Nanobody substitutions against a Dyadobacter single-stranded DNA-binding protein

Target, a plasmid-derived single-stranded DNA-binding protein from Dyadobacter: MQNLTIIGNLGDDAKQVDLKDWKPFLAFSVACTRKNKAGESLTQWYNCRTSNLALLEHLTKGKKLHISGRPDFSTFTDKDGEAKVSVNISVDRIDLI

Starting binder, a nanobody (VHH): QVQLQESGGGLVQPGGSLRLSCTASESTLSNVNVGWYRQISGKERELVARIEDSDDSTDYSDSVKGRFTITRDNTKNTVYLQMNSLKRGDTAVYYCNAILWVGRNLENIWGQGTQVTVSS

Predicted starting complex, target first:
Amino acid sequence: MQNLTIIGNLGDDAKQVDLKDWKPFLAFSVACTRKNKAGESLTQWYNCRTSNLALLEHLTKGKKLHISGRPDFSTFTDKDGEAKVSVNISVDRIDLI
Amino acid sequence: QVQLQESGGGLVQPGGSLRLSCTASESTLSNVNVGWYRQISGKERELVARIEDSDDSTDYSDSVKGRFTITRDNTKNTVYLQMNSLKRGDTAVYYCNAILWVGRNLENIWGQGTQVTVSS
């Protein structure tokens, strides 16, 4: 079992994703920000999805969330040719703070 | 760039078996929605089997239920379609489909397809 727990802020309003052959879900991104010793802000983004559609009207830009769920990881190449990692969470629990 | 690759298609006699494999480049297939589709010549692409990200629950079209089995092997990052008791009507191009994050965008990703031909 793998579980990832974060506290962060919604980057934008959650969106409902409707696909023909799949159950609908909500998709959103969460930013976790910390400062290093030099006072610089460091932000890690997490891609999230939840099957709890009732949250759509509550998951609005800037909301602070406590999230736990099952992680998966993917890589992609950005426009400059650099390899990047996406950290993705299938949400099991969300608490609005 | 995230890509899906199918393998395992080919020519087989009626009543035979094939196992299709789907792998992803640059993504894990664990905890993601994966489906097998087929396109019979002259028809629309149709869902054959799916495995859900949340609980690995599976679902099948009526035309293949009891004959086809979808499975996920996370140690090999592979989703399989075991096709048993093949019929001439199963002749089609078979496509792997997954709903994957590419960067910060959720994308509906398709493989290029693998031909399955059931003929005597």

The site lies mostly on the target's strands, with D21, W22 and K23 in a loop. At the start, the binder's CDR1 hydrogen-bonds to target F73 and T75, CDR2 meets target W22, R49 and R70, and framework residues hold target D21. CDR3 covers a patch that includes target L19, F25, N47 and N88. Numbering is sequential along each chain and follows no antibody scheme.

All structures and binding effects described here are computed predictions, not measurements. Each variant is made from the current lead, initially the starting binder, and ranked against it.

Binder S54, in CDR2, only grazes target R70. How does S54->D fare?

Result: The variant ranks about the same and is not kept. D54 also just grazes R70, so the opposite charges probably stay too loosely associated to matter.

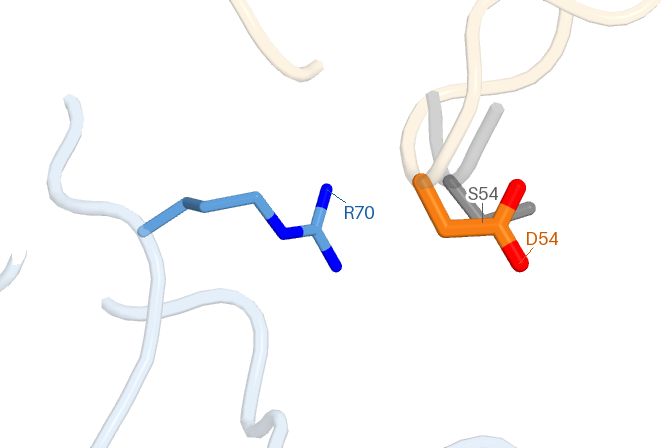
S54->D beside target R70, with the old side chain gray, the new one orange and the target in blue. These views use one predicted model apiece and draw its polar contacts as dashes; the text goes by what most predictions agree on, which may be fewer bonds.

In CDR3, binder R104 rests against target W45. What does R104->Y do?

Result: It ranks higher and becomes the current lead. Y104 lies against target F76 instead. The backbone of binder I99 gains a hydrogen bond to target R49, while binder T28 loses one to the backbone of target F73. Pairing aromatic rings plausibly buries nonpolar surface without the cost of taking a charge out of water.

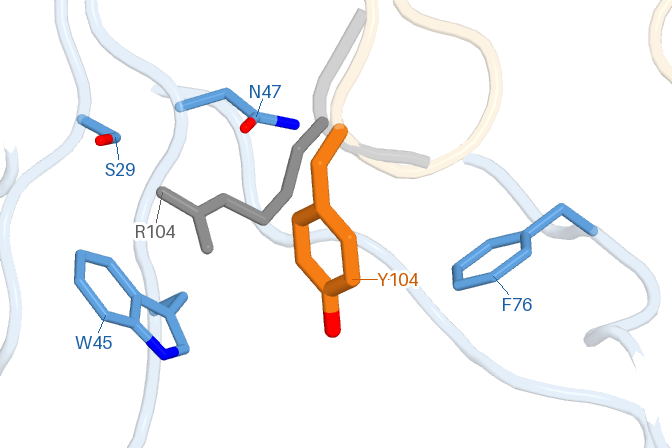
R104->Y with target S29, W45, N47 and F76.

Binder D53, in CDR2, now has only marginal contact with target R70 and S90. Where does D53->S rank?

Result: It ranks about level, so D53 stays. S53 hydrogen-bonds to target R49 and, through its backbone, to R70, and binder T28 gains hydrogen bonds to target F73. These additions bring no clear benefit, perhaps because they replace bonds to water.

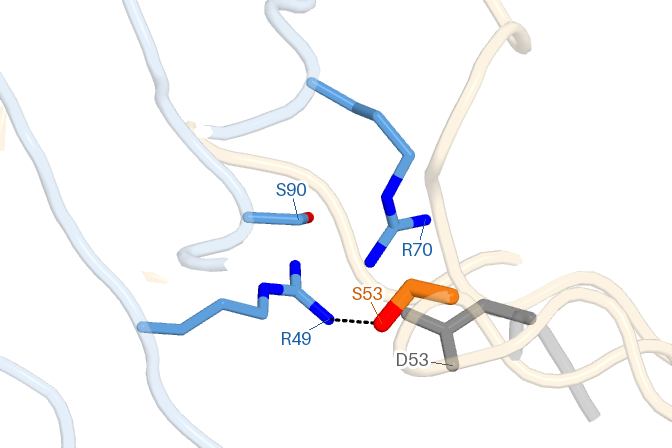
D53->S with target R49, R70 and S90.

Binder I99, in CDR3, sits against target L19, and its backbone hydrogen-bonds to target R49. What follows from I99->V?

Result: The ranking hardly moves, and I99 is retained. Valine keeps the L19 contact without the hydrogen bond, suggesting that either branched hydrophobic side chain suffices.

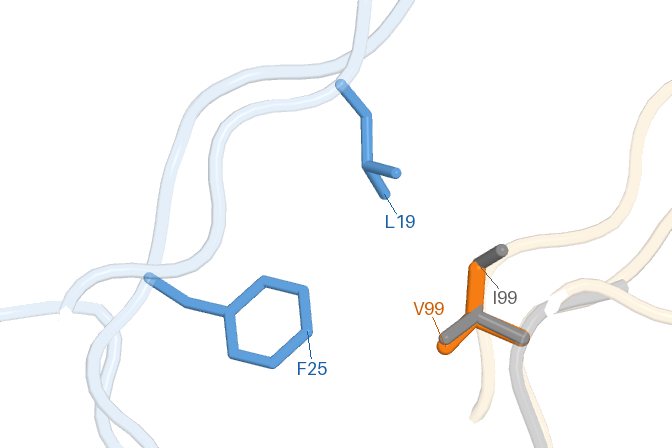
I99->V near target L19 and F25.

CDR1 residue S27 lightly brushes target F73 and S74. How does S27->W compare?

Result: This variant ranks lower and is dropped. W27 presses against S74, but binder E26 loses its main-chain hydrogen bond with target T75. Accommodating the large ring may pull CDR1 away from that strand.

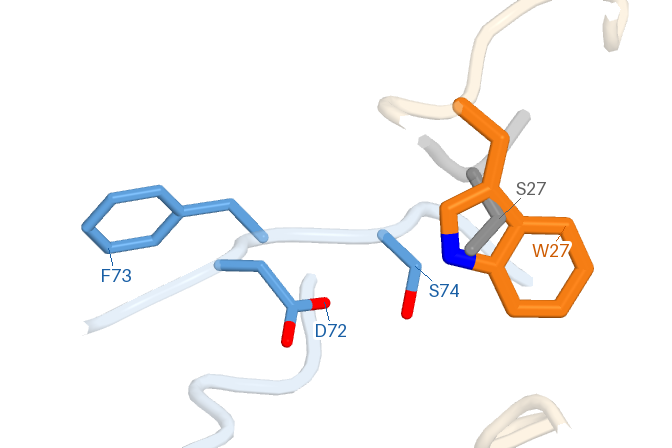
S27->W with target D72, F73 and S74.

Binder N33, in CDR1, lies against target W22. What is the effect of N33->D?

Result: It ranks much the same, and the current lead stands. The similarly sized aspartate keeps the W22 contact. Binder D53 gains a salt bridge with target R70 and binder N97 a hydrogen bond to W22, while binder E52 loses its packing there. These changes may offset one another.

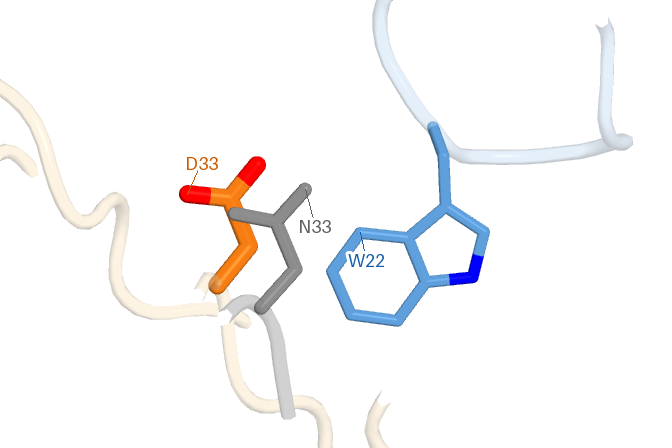
N33->D beside target W22.

In the current lead, CDR2 residue S54 has no consistent contact with the target. What happens with S54->P?

Result: The variant ranks higher, so the current lead now carries R104->Y + S54->P. Proline only skims target R70, but neighbouring binder D53 gains a salt bridge with it. Because proline restricts the backbone, it may favor a loop shape suited to this surface.

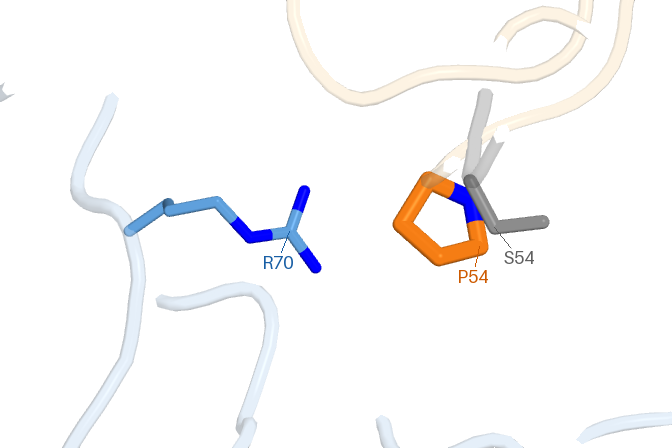
S54->P near target R70.

Binder E52, also in CDR2, leans on target W22. How does E52->P fare?

Result: It ranks far lower and is discarded. P52 scarcely reaches W22, and new CDR1 contacts with target F73 and S74 do not compensate. Besides giving up that packing, proline probably distorts the backbone leading into the loop.

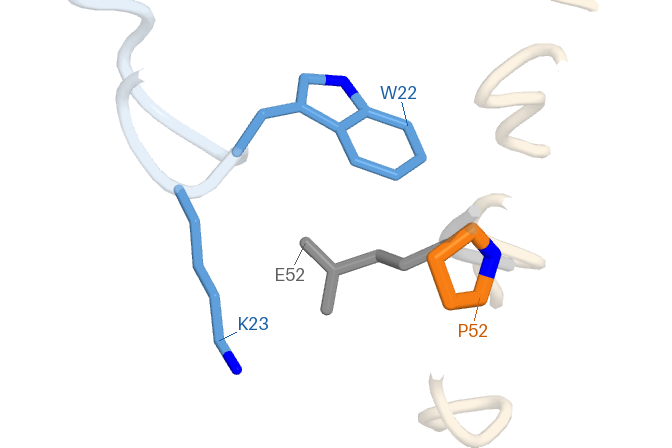
E52->P with target W22 and K23.

CDR1 residue V32 makes glancing contact with target R49. Where does V32->L rank?

Result: It ranks lower, and V32 stays. Leucine only grazes target R49 and D72. Binder S27 and E52 gain packing on target S74 and K23 respectively, but binder G103 loses its backbone hydrogen bond to target S86. The longer side chain may shift how the loops sit.

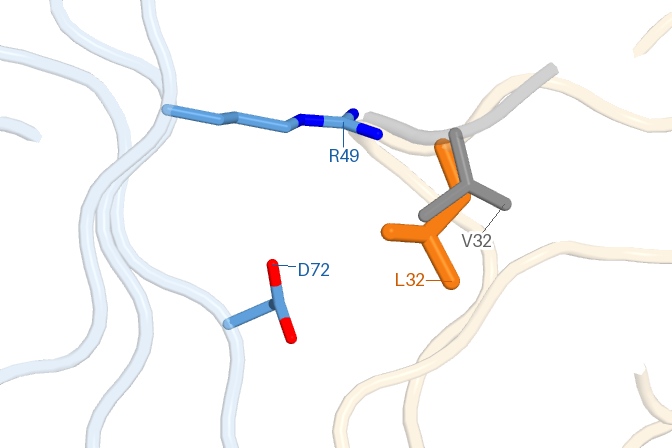
V32->L with target R49 and D72.

Binder S27 still sits at the fringe of target F73 and S74. What does S27->F do?

Result: The variant ranks far lower and is set aside. F27 packs against S74, and contacts form with target W22 and K23 elsewhere, yet binder G103 loses its bond to target S86. Together with the tryptophan variant, this suggests that a bulky ring here disturbs the wider fit.

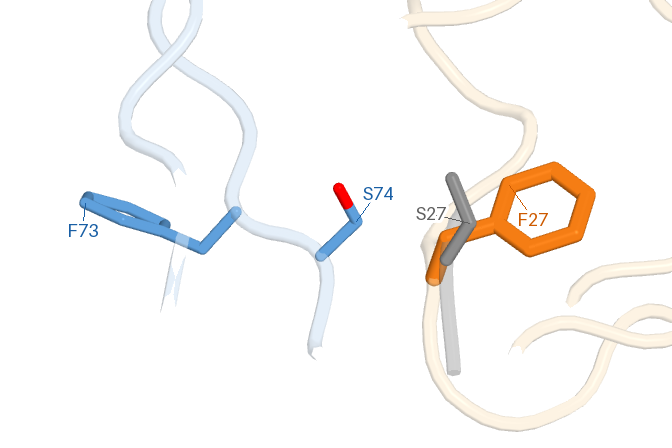
S27->F with target F73 and S74.

Binder L106, in CDR3, nestles against target F25. How does L106->P compare?

Result: Proline ranks lower, so leucine remains. P106 contacts target F25 and A27, and other CDR3 residues add packing, but binder W101 loses its backbone hydrogen bond to target S74. Proline may preserve the nonpolar contact while bending the loop unfavorably.

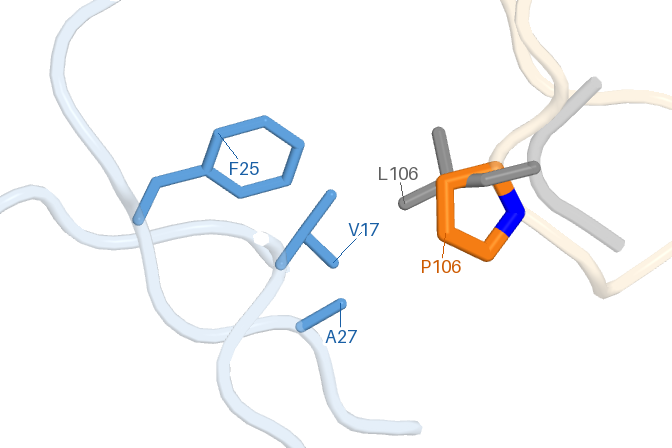
L106->P with target V17, F25 and A27.

In the current lead, CDR1 residue T28 is in faint contact with target D72 and F73. What follows from T28->Y?

Result: The rank is essentially unchanged, and T28 is kept. Y28 settles against F73, so there seems to be room for a ring here, though the added contact brings no evident advantage.

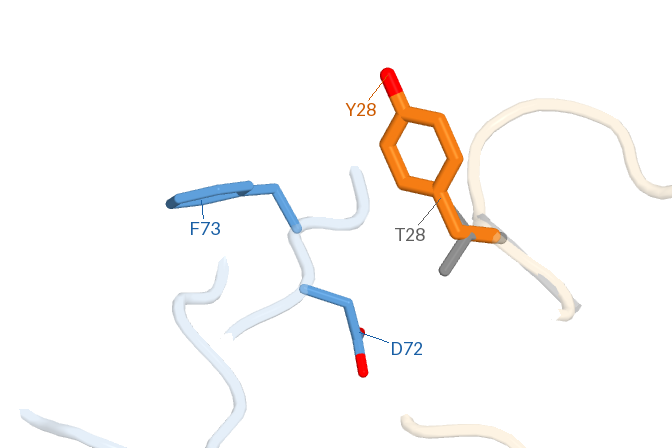
T28->Y with target D72 and F73.

Binder E26, in CDR1, hydrogen-bonds with target T75, partly backbone to backbone. What is the effect of E26->S?

Result: The two designs rank about equally, leaving the current lead in place. Serine makes the same kinds of bonds to T75, which suggests that glutamate's length and charge matter little.

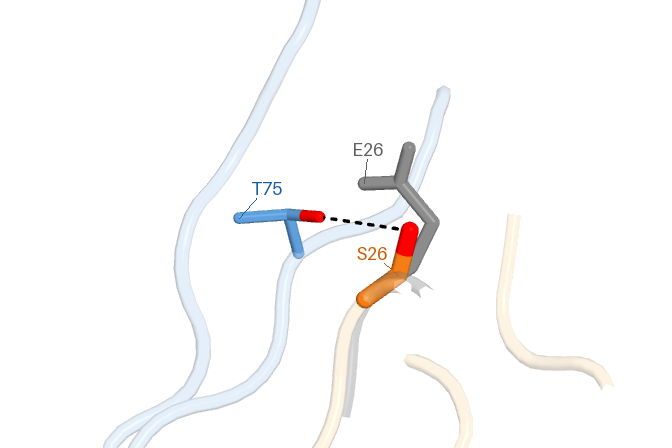
E26->S beside target T75.

CDR3 residue W101 lies across target N47 and N88, with its backbone hydrogen-bonded to target S74. Where does W101->F rank?

Result: It ranks lower and is not carried forward. F101 keeps those contacts and adds target R49. CDR1 gains contacts with target F73 and S74, but binder N31 loses its backbone hydrogen bond to target S90. The larger tryptophan ring may fill the space better and keep the binder seated.

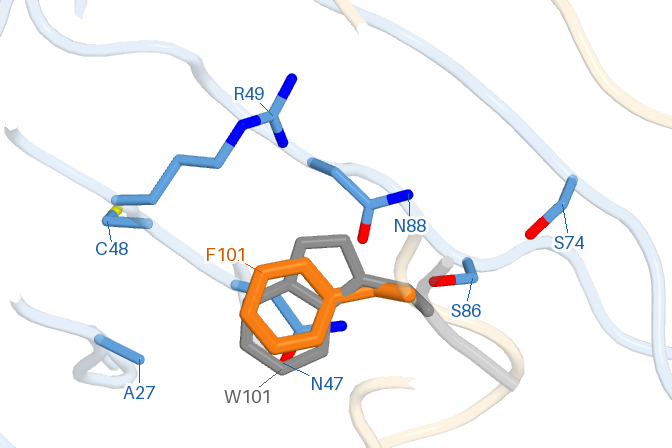
W101->F among target residues including N47, R49, S74 and N88.

Binder N33 still rests on target W22. How does N33->D fare now that the binder carries P54?

Result: Again it ranks about the same and is not adopted. D33 stays on W22, and binder N97 gains a hydrogen bond there. Binder E52 leaves W22 for packing and a salt bridge with target K23, apparently an even trade.

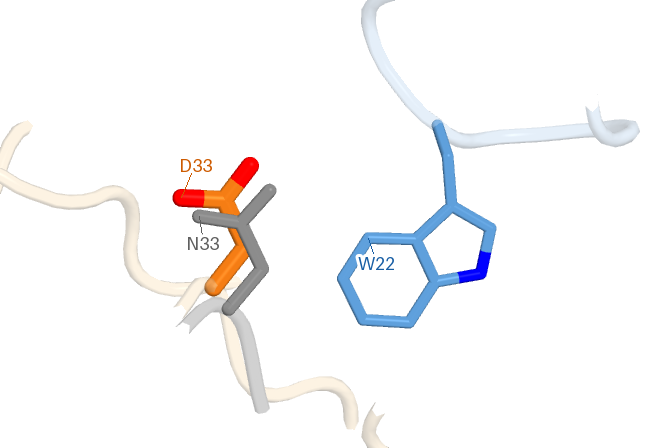
N33->D next to target W22.

Binder I51, at the start of CDR2, hardly meets target W22. What happens with I51->P?

Result: The substitution ranks lower and is dropped. P51 is just as peripheral, but binder framework residues Y37 and L47 lose, respectively, a hydrogen bond and packing with target D21. Although binder T28 gains contacts with target F73, proline likely disturbs the strand that supports the grip on D21.

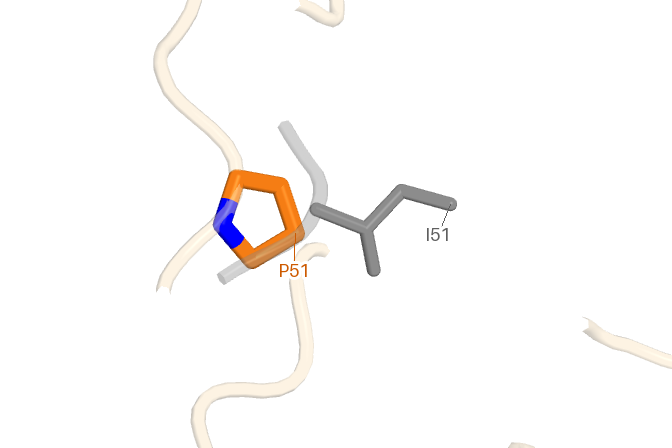
I51->P with the old binder laid onto the new pose and no target residue close enough to draw.

Binder L106 continues to lie against target F25. What does L106->G do?

Result: Glycine ranks far lower, and L106 is retained. G106 loses F25 and merely brushes target R49. Binder W101 picks up target R49 and D72, while binder E26 loses its hydrogen bonds to target T75. Removing the side chain probably both uncovers a hydrophobic patch and loosens CDR3.

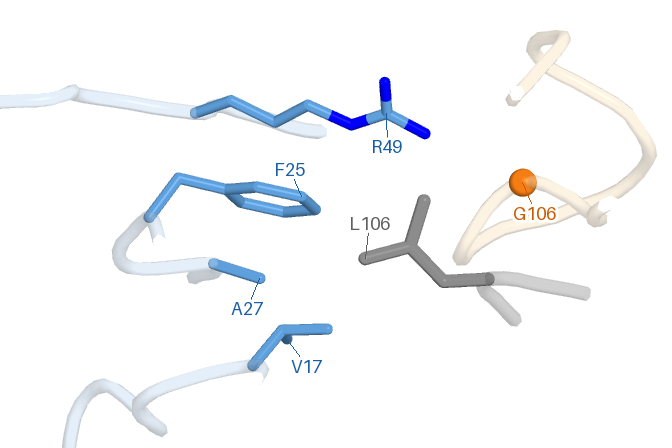
L106->G with target V17, F25, A27 and R49.

CDR2 residue D53 forms a salt bridge with target R70 in the current lead. How does D53->R compare?

Result: It ranks lower, so aspartate stays. R53 puts a positive charge close to R70, and binder G103 loses its bond to target S86. Since serine is tolerated here in an earlier lead, repulsion or bulk may matter more than the missing acid.

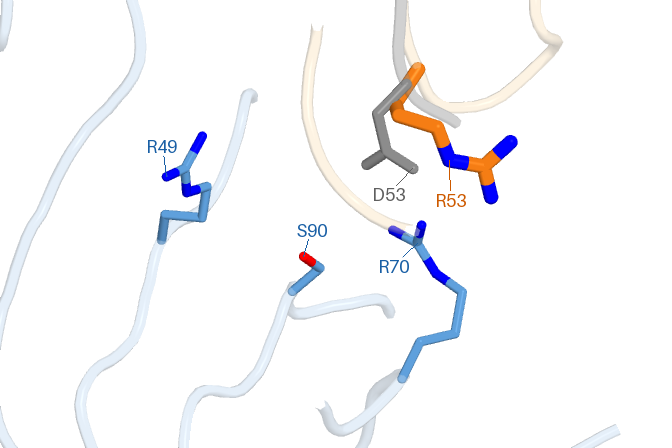
D53->R with target R49, R70 and S90.

Binder N31, in CDR1, hydrogen-bonds to the backbone of target P71 and, through its own backbone, to target S90. Where does N31->E rank?

Result: The variant ranks lower and is not kept. E31 retains the S90 bond, adds a backbone bond to target R49, and packs against target R70 with a salt bridge. However, the P71 bond disappears, as does that between binder G103 and target S86. Glutamate's side chain cannot donate a hydrogen bond as asparagine's does, which may outweigh the charge pairing.

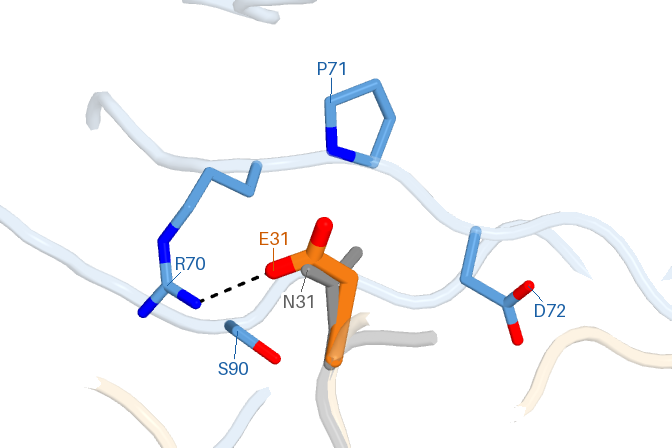
N31->E with target R70, P71, D72 and S90.

The best design overall carries R104->Y + S54->P. It ranks far higher than the start, and its interface is predicted with moderate confidence.

Final sequence: QVQLQESGGGLVQPGGSLRLSCTASESTLSNVNVGWYRQISGKERELVARIEDPDDSTDYSDSVKGRFTITRDNTKNTVYLQMNSLKRGDTAVYYCNAILWVGYNLENIWGQGTQVTVSS

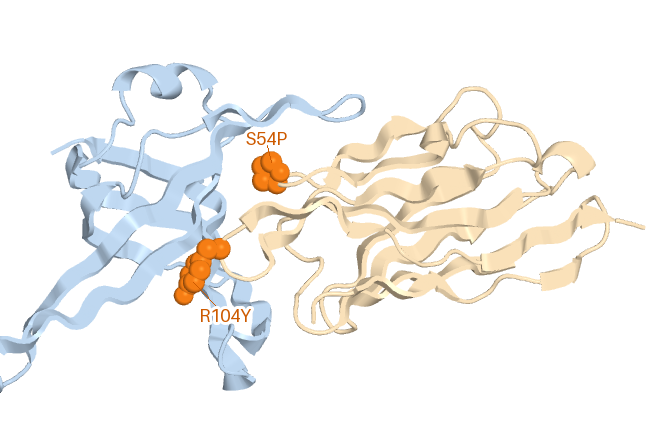
The whole final complex, with the target pale blue, the binder pale orange and the side chains that differ from the start as orange spheres.

Against this target, the predictions favor a CDR3 with substantial aromatic and hydrophobic side chains: tyrosine at 104 against target F76, tryptophan at 101 over target N47 and N88, and leucine at 106 on target F25. Either isoleucine or valine at 99 covers target L19. The backbone bond from binder G103 to target S86 looks worth preserving, since several lower-ranking variants lose it.

In CDR2, they favor proline at 54, glutamate at 52 against target W22, and aspartate over arginine at 53 beside target R70. Binder Y37, L47 and R50 hold target D21, while asparagine or aspartate at 33 suits W22. Elsewhere in CDR1, the preference is for asparagine at 31 to bond with target P71, and for backbone pairing with target T75 at position 26, which glutamate and serine both provide.

The predictions disfavor large rings at binder position 27, glutamate at 31, leucine at 32, arginine at 53, a smaller ring at 101, glycine at 106, and proline at 51, 52 or 106. New contacts alone are a poor guide to predicted binding here, because they often come at the expense of existing ones.